Student: Which surface of the target, a DUF1572 domain-containing protein from Nonlabens dokdonensis, does this 68-residue minibinder cover?

Target: MKSQILAQRYDDVIFNGKHIANTNYHAFLQEIDYETAISRDLHVNSIAQLTRHVHYYINGVAQALQTGHLKIKDAHSFDFEPIQNETEWNYIKKIFFKDASTLSKLIKETPEFKLALPFIDEKYGSLERNINMMVEHCYYHLGQMVLLSKIIN

Starting binder: SKEEVLRAAQKLIYYMKRWQDYADSGFFDSFFGESREEAKSTVKLAIKYLGLDDFDFSDDDLLFDLLE

Backbone model:
Amino acid sequence: MKSQILAQRYDDVIFNGKHIANTNYHAFLQEIDYETAISRDLHVNSIAQLTRHVHYYINGVAQALQTGHLKIKDAHSFDFEPIQNETEWNYIKKIFFKDASTLSKLIKETPEFKLALPFIDEKYGSLERNINMMVEHCYYHLGQMVLLSKIIN
Amino acid sequence: SKEEVLRAAQKLIYYMKRWQDYADSGFFDSFFGESREEAKSTVKLAIKYLGLDDFDFSDDDLLFDLLE
Repeated sequence: MKSQILAQRYDDVIFNGKHIANTNYHAFLQEIDYETAISRDLHVNSIAQLTRHVHYYINGVAQALQTGHLKIKDAHSFDFEPIQNETEWNYIKKIFFKDASTLSKLIKETPEFKLALPFIDEKYGSLERNINMMVEHCYYHLGQMVLLSKIIN
Repeated sequence: SKEEVLRAAQKLIYYMKRWQDYADSGFFDSFFGESREEAKSTVKLAIKYLGLDDFDFSDDDLLFDLLE
């Protein structure tokens, strides 16, 4: 019940919803070519950097649900080598949605009682709270990416 | 369009305000690995694009009020 509601909130930001700028990650990233994705101003991350950043957390949370260990750190969330061409950009998008689909399934399959339990460590709060933070993180960066796509061109 | 940029900036600010509510208890030590200055820079670019760059936006409250 709650896990399906949480999975729906997550799926809306990634795959099907229109809450931010009438779009979601799937619809938005399909329209972003390599040149746009790597374009940046001096003080802001590019769309490609942000896509890999969001993916870093999606994959990290998915692995934590599968293994019980959280291996990601904020300090490394932008530690990626620059992409070189359209093929690499398309691969990043492919892996993003493959791993995003995995996390959707893991959230849906999460038993109700686990949502109230601590996520990894009691200081992080409940699993439910951290899934909601993941969704908010996704919305925040989606808004950021949409904004950049309209002003950097 | 400038309308699309304005709406995107408003949503970004909305989530920046909400982030303060979440910062105390998630698995992150910071604003999801992005500094507050980097987040502000994105909004400052939007303001410049909209032609509103005459204001000094060093005060976060003034910045948020402008985009509401």

Tutor: A mostly helical one. Two binder helices and their connecting loop lie along the target stretch from Arg129 to Ile151, with the loop also reaching a hydrophobic patch around target Tyr57 and Val61. All the structures and outcomes here are model predictions, untested by experiment.

Student: What do the binder mutations Y22H and Y49L do in the first trial?

Tutor: They are predicted to impair binding. Tyr22 in helix 1 lies against target Met133 and Glu136, and Tyr49 in helix 2 against target Ile151. Smaller replacements may cover these less well, but the variant has no reliable pose to show it.

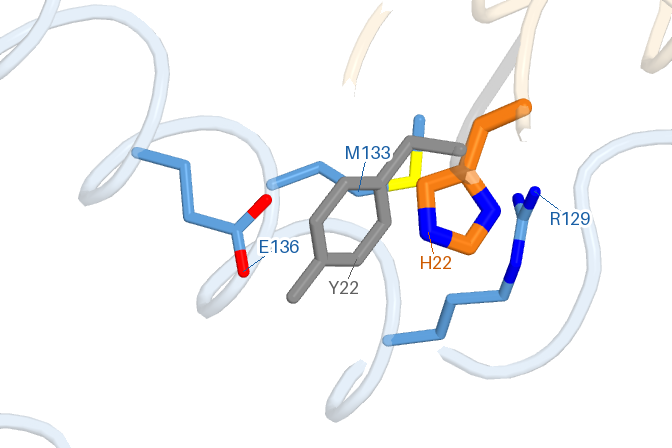
Y22H near target Arg129, Met133 and Glu136, with the old side chain gray, the new one orange and target residues blue. Dashes in these pictures mark polar contacts in a single prediction; some don't hold up in repeat predictions, and the text doesn't count them.

Student: And Y15W with F28Y?

Tutor: The modelled interaction gets stronger, making this the current lead. Trp15 offers a larger ring to the same target residues, Ile20, Glu136, Tyr139 and Tyr140. Loop position 28 moves from target Tyr57 and Met133 to the stretch Lys123 to Gly125 and Arg129, while binder Phe31 gains target Ile72. Either mutation could be responsible.

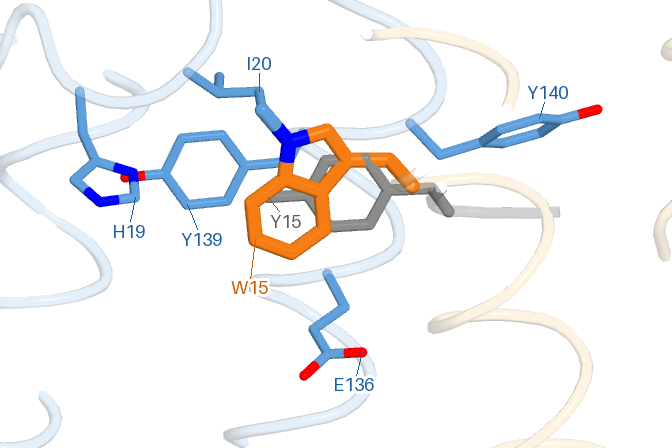
Y15W beside target Ile20, Glu136, Tyr139 and Tyr140.

Student: What about E38M and A39L in helix 2?

Tutor: They underperform badly in silico, with no dependable pose. Methionine cannot reproduce Glu38's hydrogen bonds to target Asn45, and leucine may be too bulky where Ala39 meets target Tyr140.

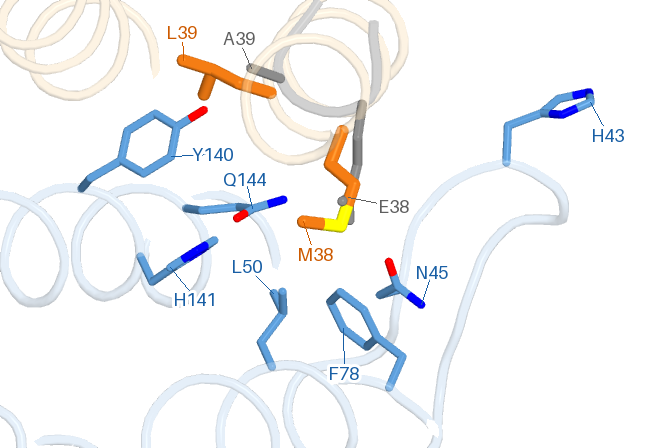
E38M and A39L near target Asn45, Tyr140 and Gln144.

Student: How do E4Y and F31H fare?

Tutor: They are expected to reduce affinity sharply, and the placement becomes uncertain. Glu4 lies against target Lys150, while Phe31 fills the patch formed by target Tyr57, Val61, Leu70, Ile72 and Phe119. A smaller, polar histidine probably suits that patch poorly, though losing the acid may also matter.

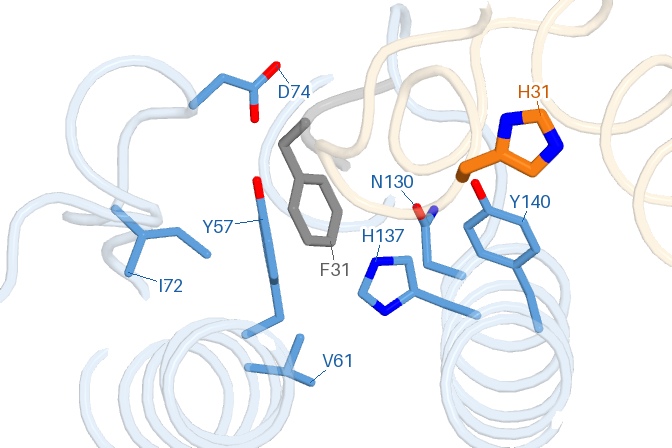
F31H near target Tyr57, Val61 and Ile72, with the variant laid onto the earlier pose.

Student: Suppose we take V5I and D29G?

Tutor: The modelled interaction gets weaker. Ile5 touches target Lys150 just as valine does. Gly29, however, gives up aspartate's backbone hydrogen bond to target Lys123 and its contact with target Tyr124, perhaps because glycine loosens the loop.

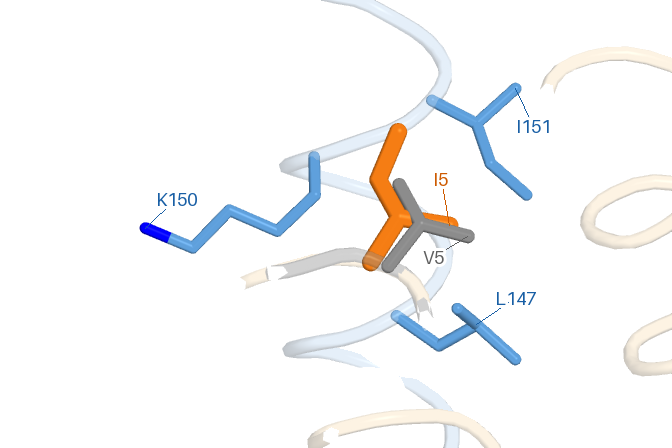
V5I near target Leu147, Lys150 and Ile151.

Student: And K11M with W19Y, both in helix 1?

Tutor: That pair is predicted to be harmful. Met11 still touches target Ile20 but loses lysine's hydrogen bond to its backbone. Tyr19 keeps target His137, yet the smaller ring no longer reaches target Glu136.

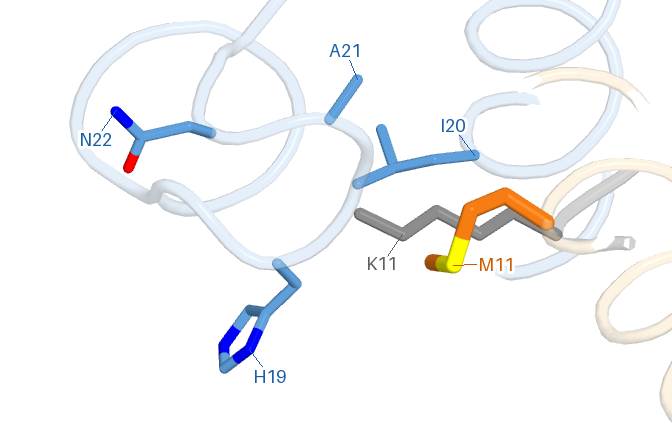
K11M beside target Ile20 and Ala21.

Student: What happens with L12R and Y28D?

Tutor: They are predicted to impair binding severely, leaving no trustworthy pose. Leu12 nestles against target Tyr140, Gly143 and Gln144, where a long, charged arginine may not fit. Asp28 also removes the ring lying along target Lys123 to Gly125.

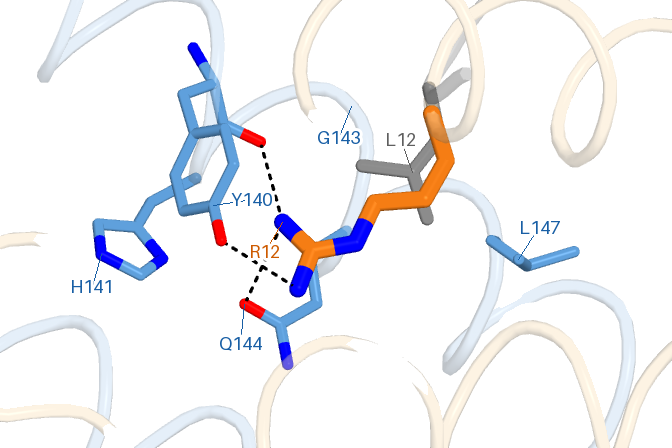
L12R near target Tyr140, Gly143 and Gln144.

Student: How about A8R and Y22R?

Tutor: The variant underperforms in silico. Arg8 adds a hydrogen bond to the backbone of target Ala21, and Arg22 forms a salt bridge with target Glu136. But Tyr22's contacts with target Arg129, Asn132 and Met133 disappear, and the new polar links apparently fail to compensate.

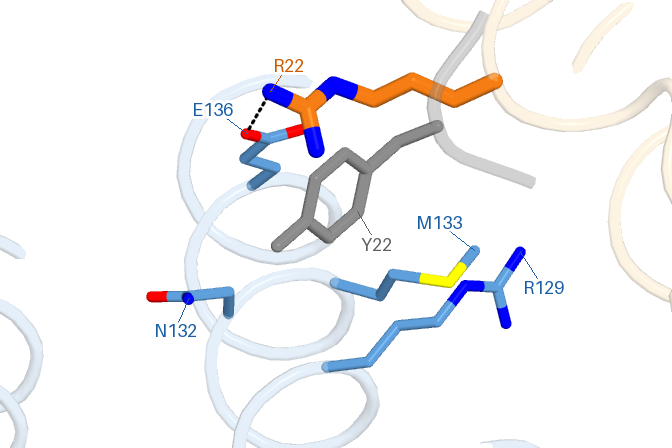
Y22R near target Arg129, Asn132, Met133 and Glu136.

Student: And A8V with F32E?

Tutor: This is expected to reduce affinity. Val8 adds target Val146 to its contact with Leu147. In the loop, Phe32 sits among target Tyr57, Met133, Met134 and His137, whereas glutamate keeps only His137. Losing that largely nonpolar contact is the likelier cause.

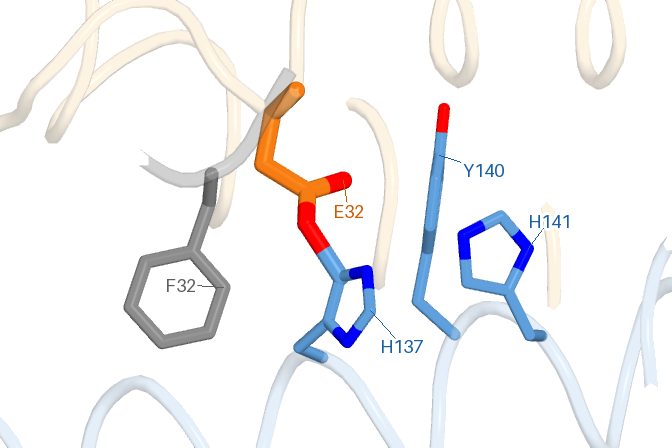
F32E near target His137, Tyr140 and His141, with the old binder laid onto the new pose.

Student: What do K11D and F27L do?

Tutor: They are predicted to improve binding, and both join the current lead. Asp11 stays against target Ile20, with the hydrogen bond now going to the backbone of target Ala21. Neither residue at loop position 27 steadily touches the target, and binder Trp15 loses some contact, so the gain has no clear structural explanation.

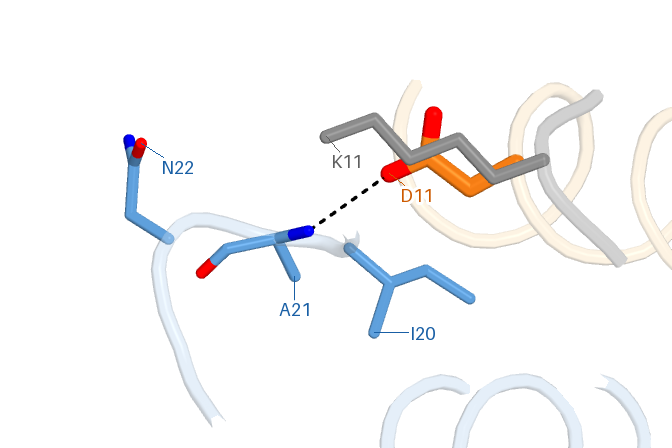
K11D beside target Ile20, Ala21 and Asn22.

Student: And A23V with E38D?

Tutor: This pair outperforms the current lead in silico and replaces it. The shorter Asp38 keeps the hydrogen bonds to target Asn45 and adds one to target Gln144. Ala23 only grazes target Met133 and Val23 makes no lasting contact, so any contribution there is probably indirect.

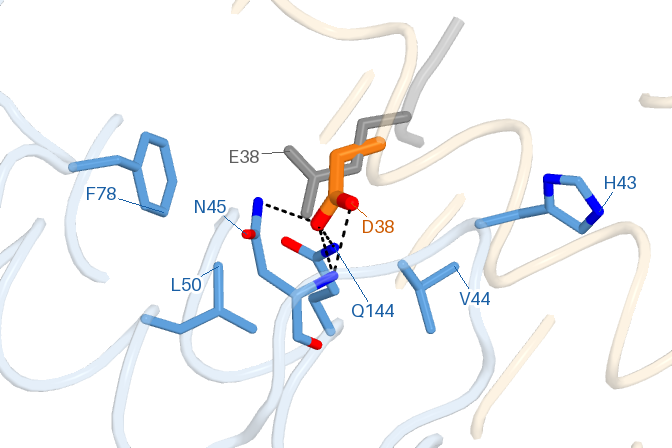
E38D near target Asn45 and Gln144.

Student: What comes of R18N and W19V?

Tutor: The modelled interaction gets much weaker. Asn18 loses arginine's salt bridge to target Glu136. Tryptophan at 19 spans target Met133, Glu136, His137 and Tyr140, while little valine reaches only Tyr140.

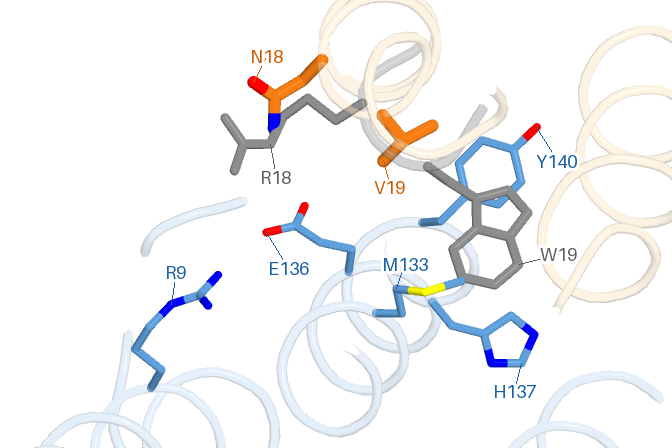
W19V and R18N near target Met133, Glu136, His137 and Tyr140.

Student: What does F31E do by itself?

Tutor: It is predicted to be harmful. Glu31 leaves the hydrophobic patch and hydrogen-bonds to target His53, His137 and His141. Those bonds seem a poor exchange for a buried aromatic ring.

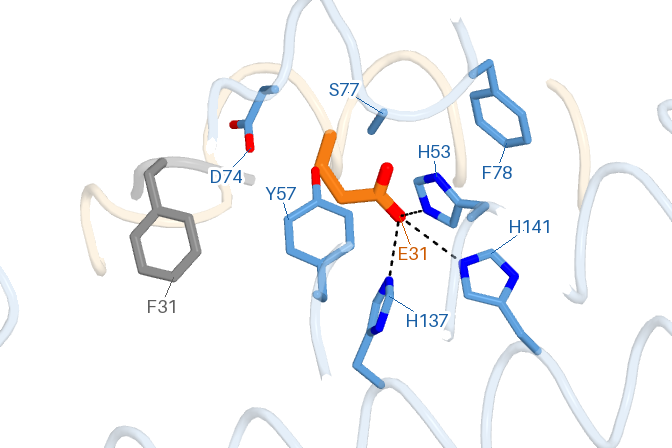
F31E near target His53, Tyr57, His137 and His141, with the old binder laid onto the new pose.

Student: And R18M alone?

Tutor: It is expected to reduce affinity. Methionine is long but uncharged, and only brushes target Glu136. Arginine's salt bridge there appears to be worth having, despite the like charge of nearby target Arg9.

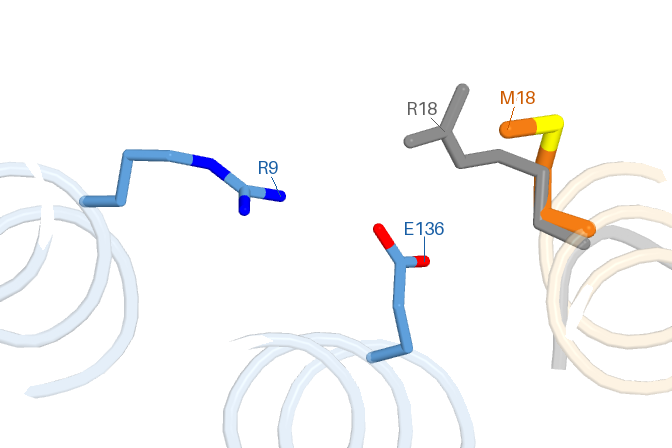
R18M near target Arg9 and Glu136.

Student: How do F32Y and A46I compare?

Tutor: They underperform in silico. Tyr32 keeps phenylalanine's neighbours, and Ile46 in helix 2 still meets target Leu147, so the direct contacts do not explain it. Added bulk may shift the fit, since binder Glu4 loses its salt bridge to target Lys150 and binder Tyr22 its hydrogen bond to target Arg129.

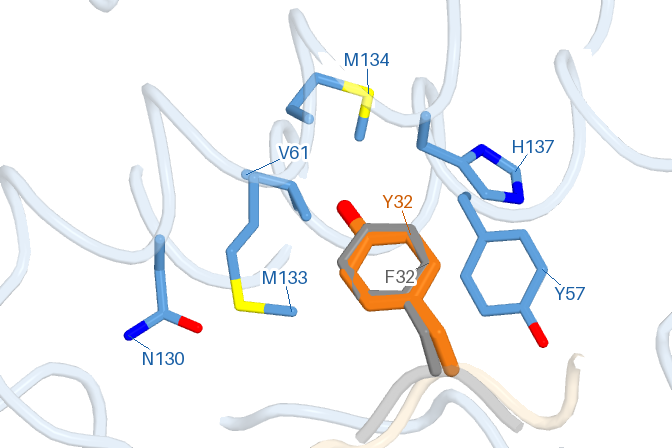
F32Y among target Tyr57, Met133, Met134 and His137.

Student: What about D29N and D38Q?

Tutor: They are predicted to be harmless but bring no gain, so the current lead stays. Asn29 preserves the backbone hydrogen bonds to target Lys123 and Arg129. Gln38 loses target Gln144 but bonds to the backbone of target His43 and Asn45. Neither position seems to require a charge.

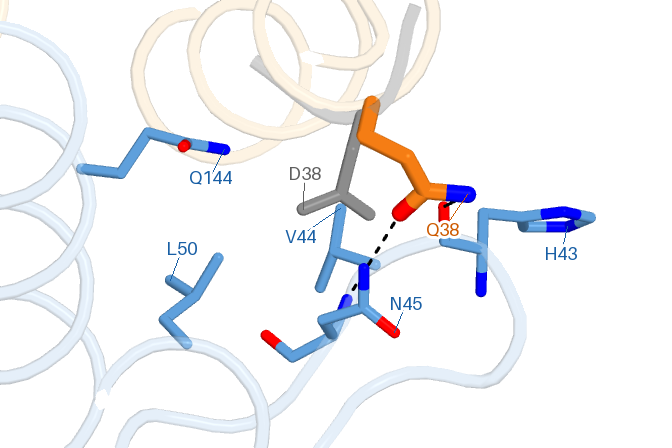
D38Q near target His43, Asn45 and Gln144.

Student: And L12M?

Tutor: It is expected to enhance affinity and enters the current lead. Met12 touches the same target Tyr140, Gly143 and Gln144. Its flexible, unbranched chain may let helix 1 settle better, as binder Val5, Ala8 and Trp15 gain target Leu147, Val146 and Tyr140 respectively.

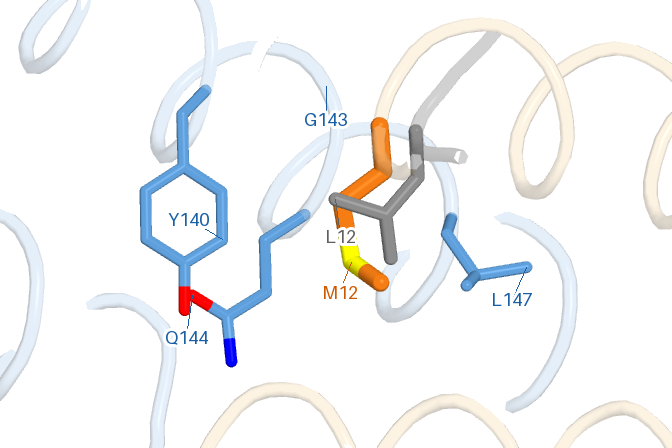
L12M against target Tyr140, Gly143 and Gln144.

Student: What do A39S and Y49K do?

Tutor: They are predicted to impair binding. Ser39 swaps alanine's nonpolar contact with target Tyr140 for a hydrogen bond. Lys49 hardly reaches target Ile151, which tyrosine's ring covers, and that may be the greater loss.

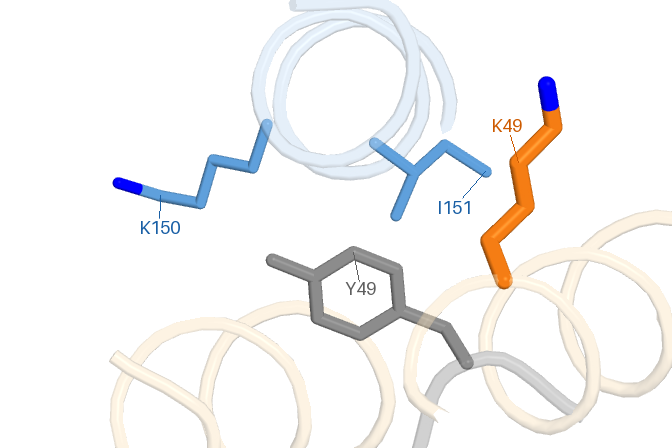
Y49K near target Lys150 and Ile151.

Student: And M12L with R18K?

Tutor: The modelled interaction gets weaker. Lys18 keeps the salt bridge to target Glu136 but lies less snugly against it. With leucine back, binder Val5 and Ala8 lose their recent gains. Since methionine alone outperforms leucine in silico, the reversal could explain the result without any cost from lysine.

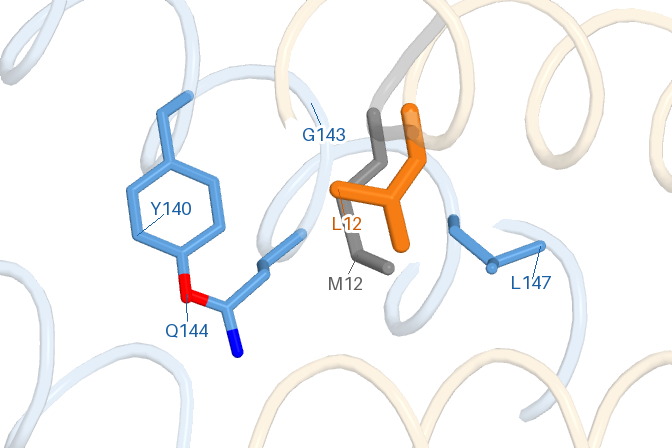
M12L near target Tyr140, Gly143, Gln144 and Leu147.

Student: Which design comes out best overall?

Tutor: The one carrying K11D, L12M, Y15W, A23V, F27L, F28Y and E38D. It is predicted to bind far better than the start, with a confidently modelled interface.

Final binder: SKEEVLRAAQDMIYWMKRWQDYVDSGLYDSFFGESREDAKSTVKLAIKYLGLDDFDFSDDDLLFDLLE

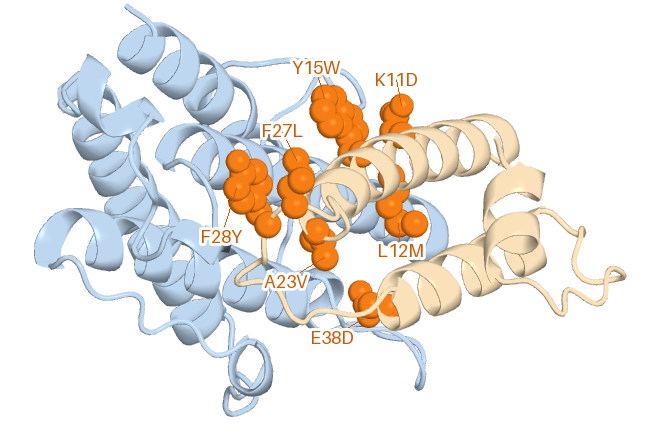
The whole final complex, with the target pale blue, the binder pale orange and side chains that differ from the start as orange spheres.

Student: So what does this target want from a binder?

Tutor: In helix 1, the predictions favor methionine at 12 against target Gly143, large aromatics at 15, 19 and 22 along target Met133 to Tyr140, and arginine at 18 facing target Glu136. In the loop, they favor tyrosine at 28 and phenylalanines at 31 and 32 over the nonpolar surface around target Tyr57. Helix 2 does best with a hydrogen-bonding side chain at 38 near target Asn45, alanines at 39 and 46, and tyrosine at 49 on target Ile151.

They argue against trading those rings for small or charged side chains, even for new hydrogen bonds, and against an uncharged 18 or glycine at 29. The evidence is firmest at 12, 18 and 31, where single mutations isolate the effect; the rest is inferred from pairs.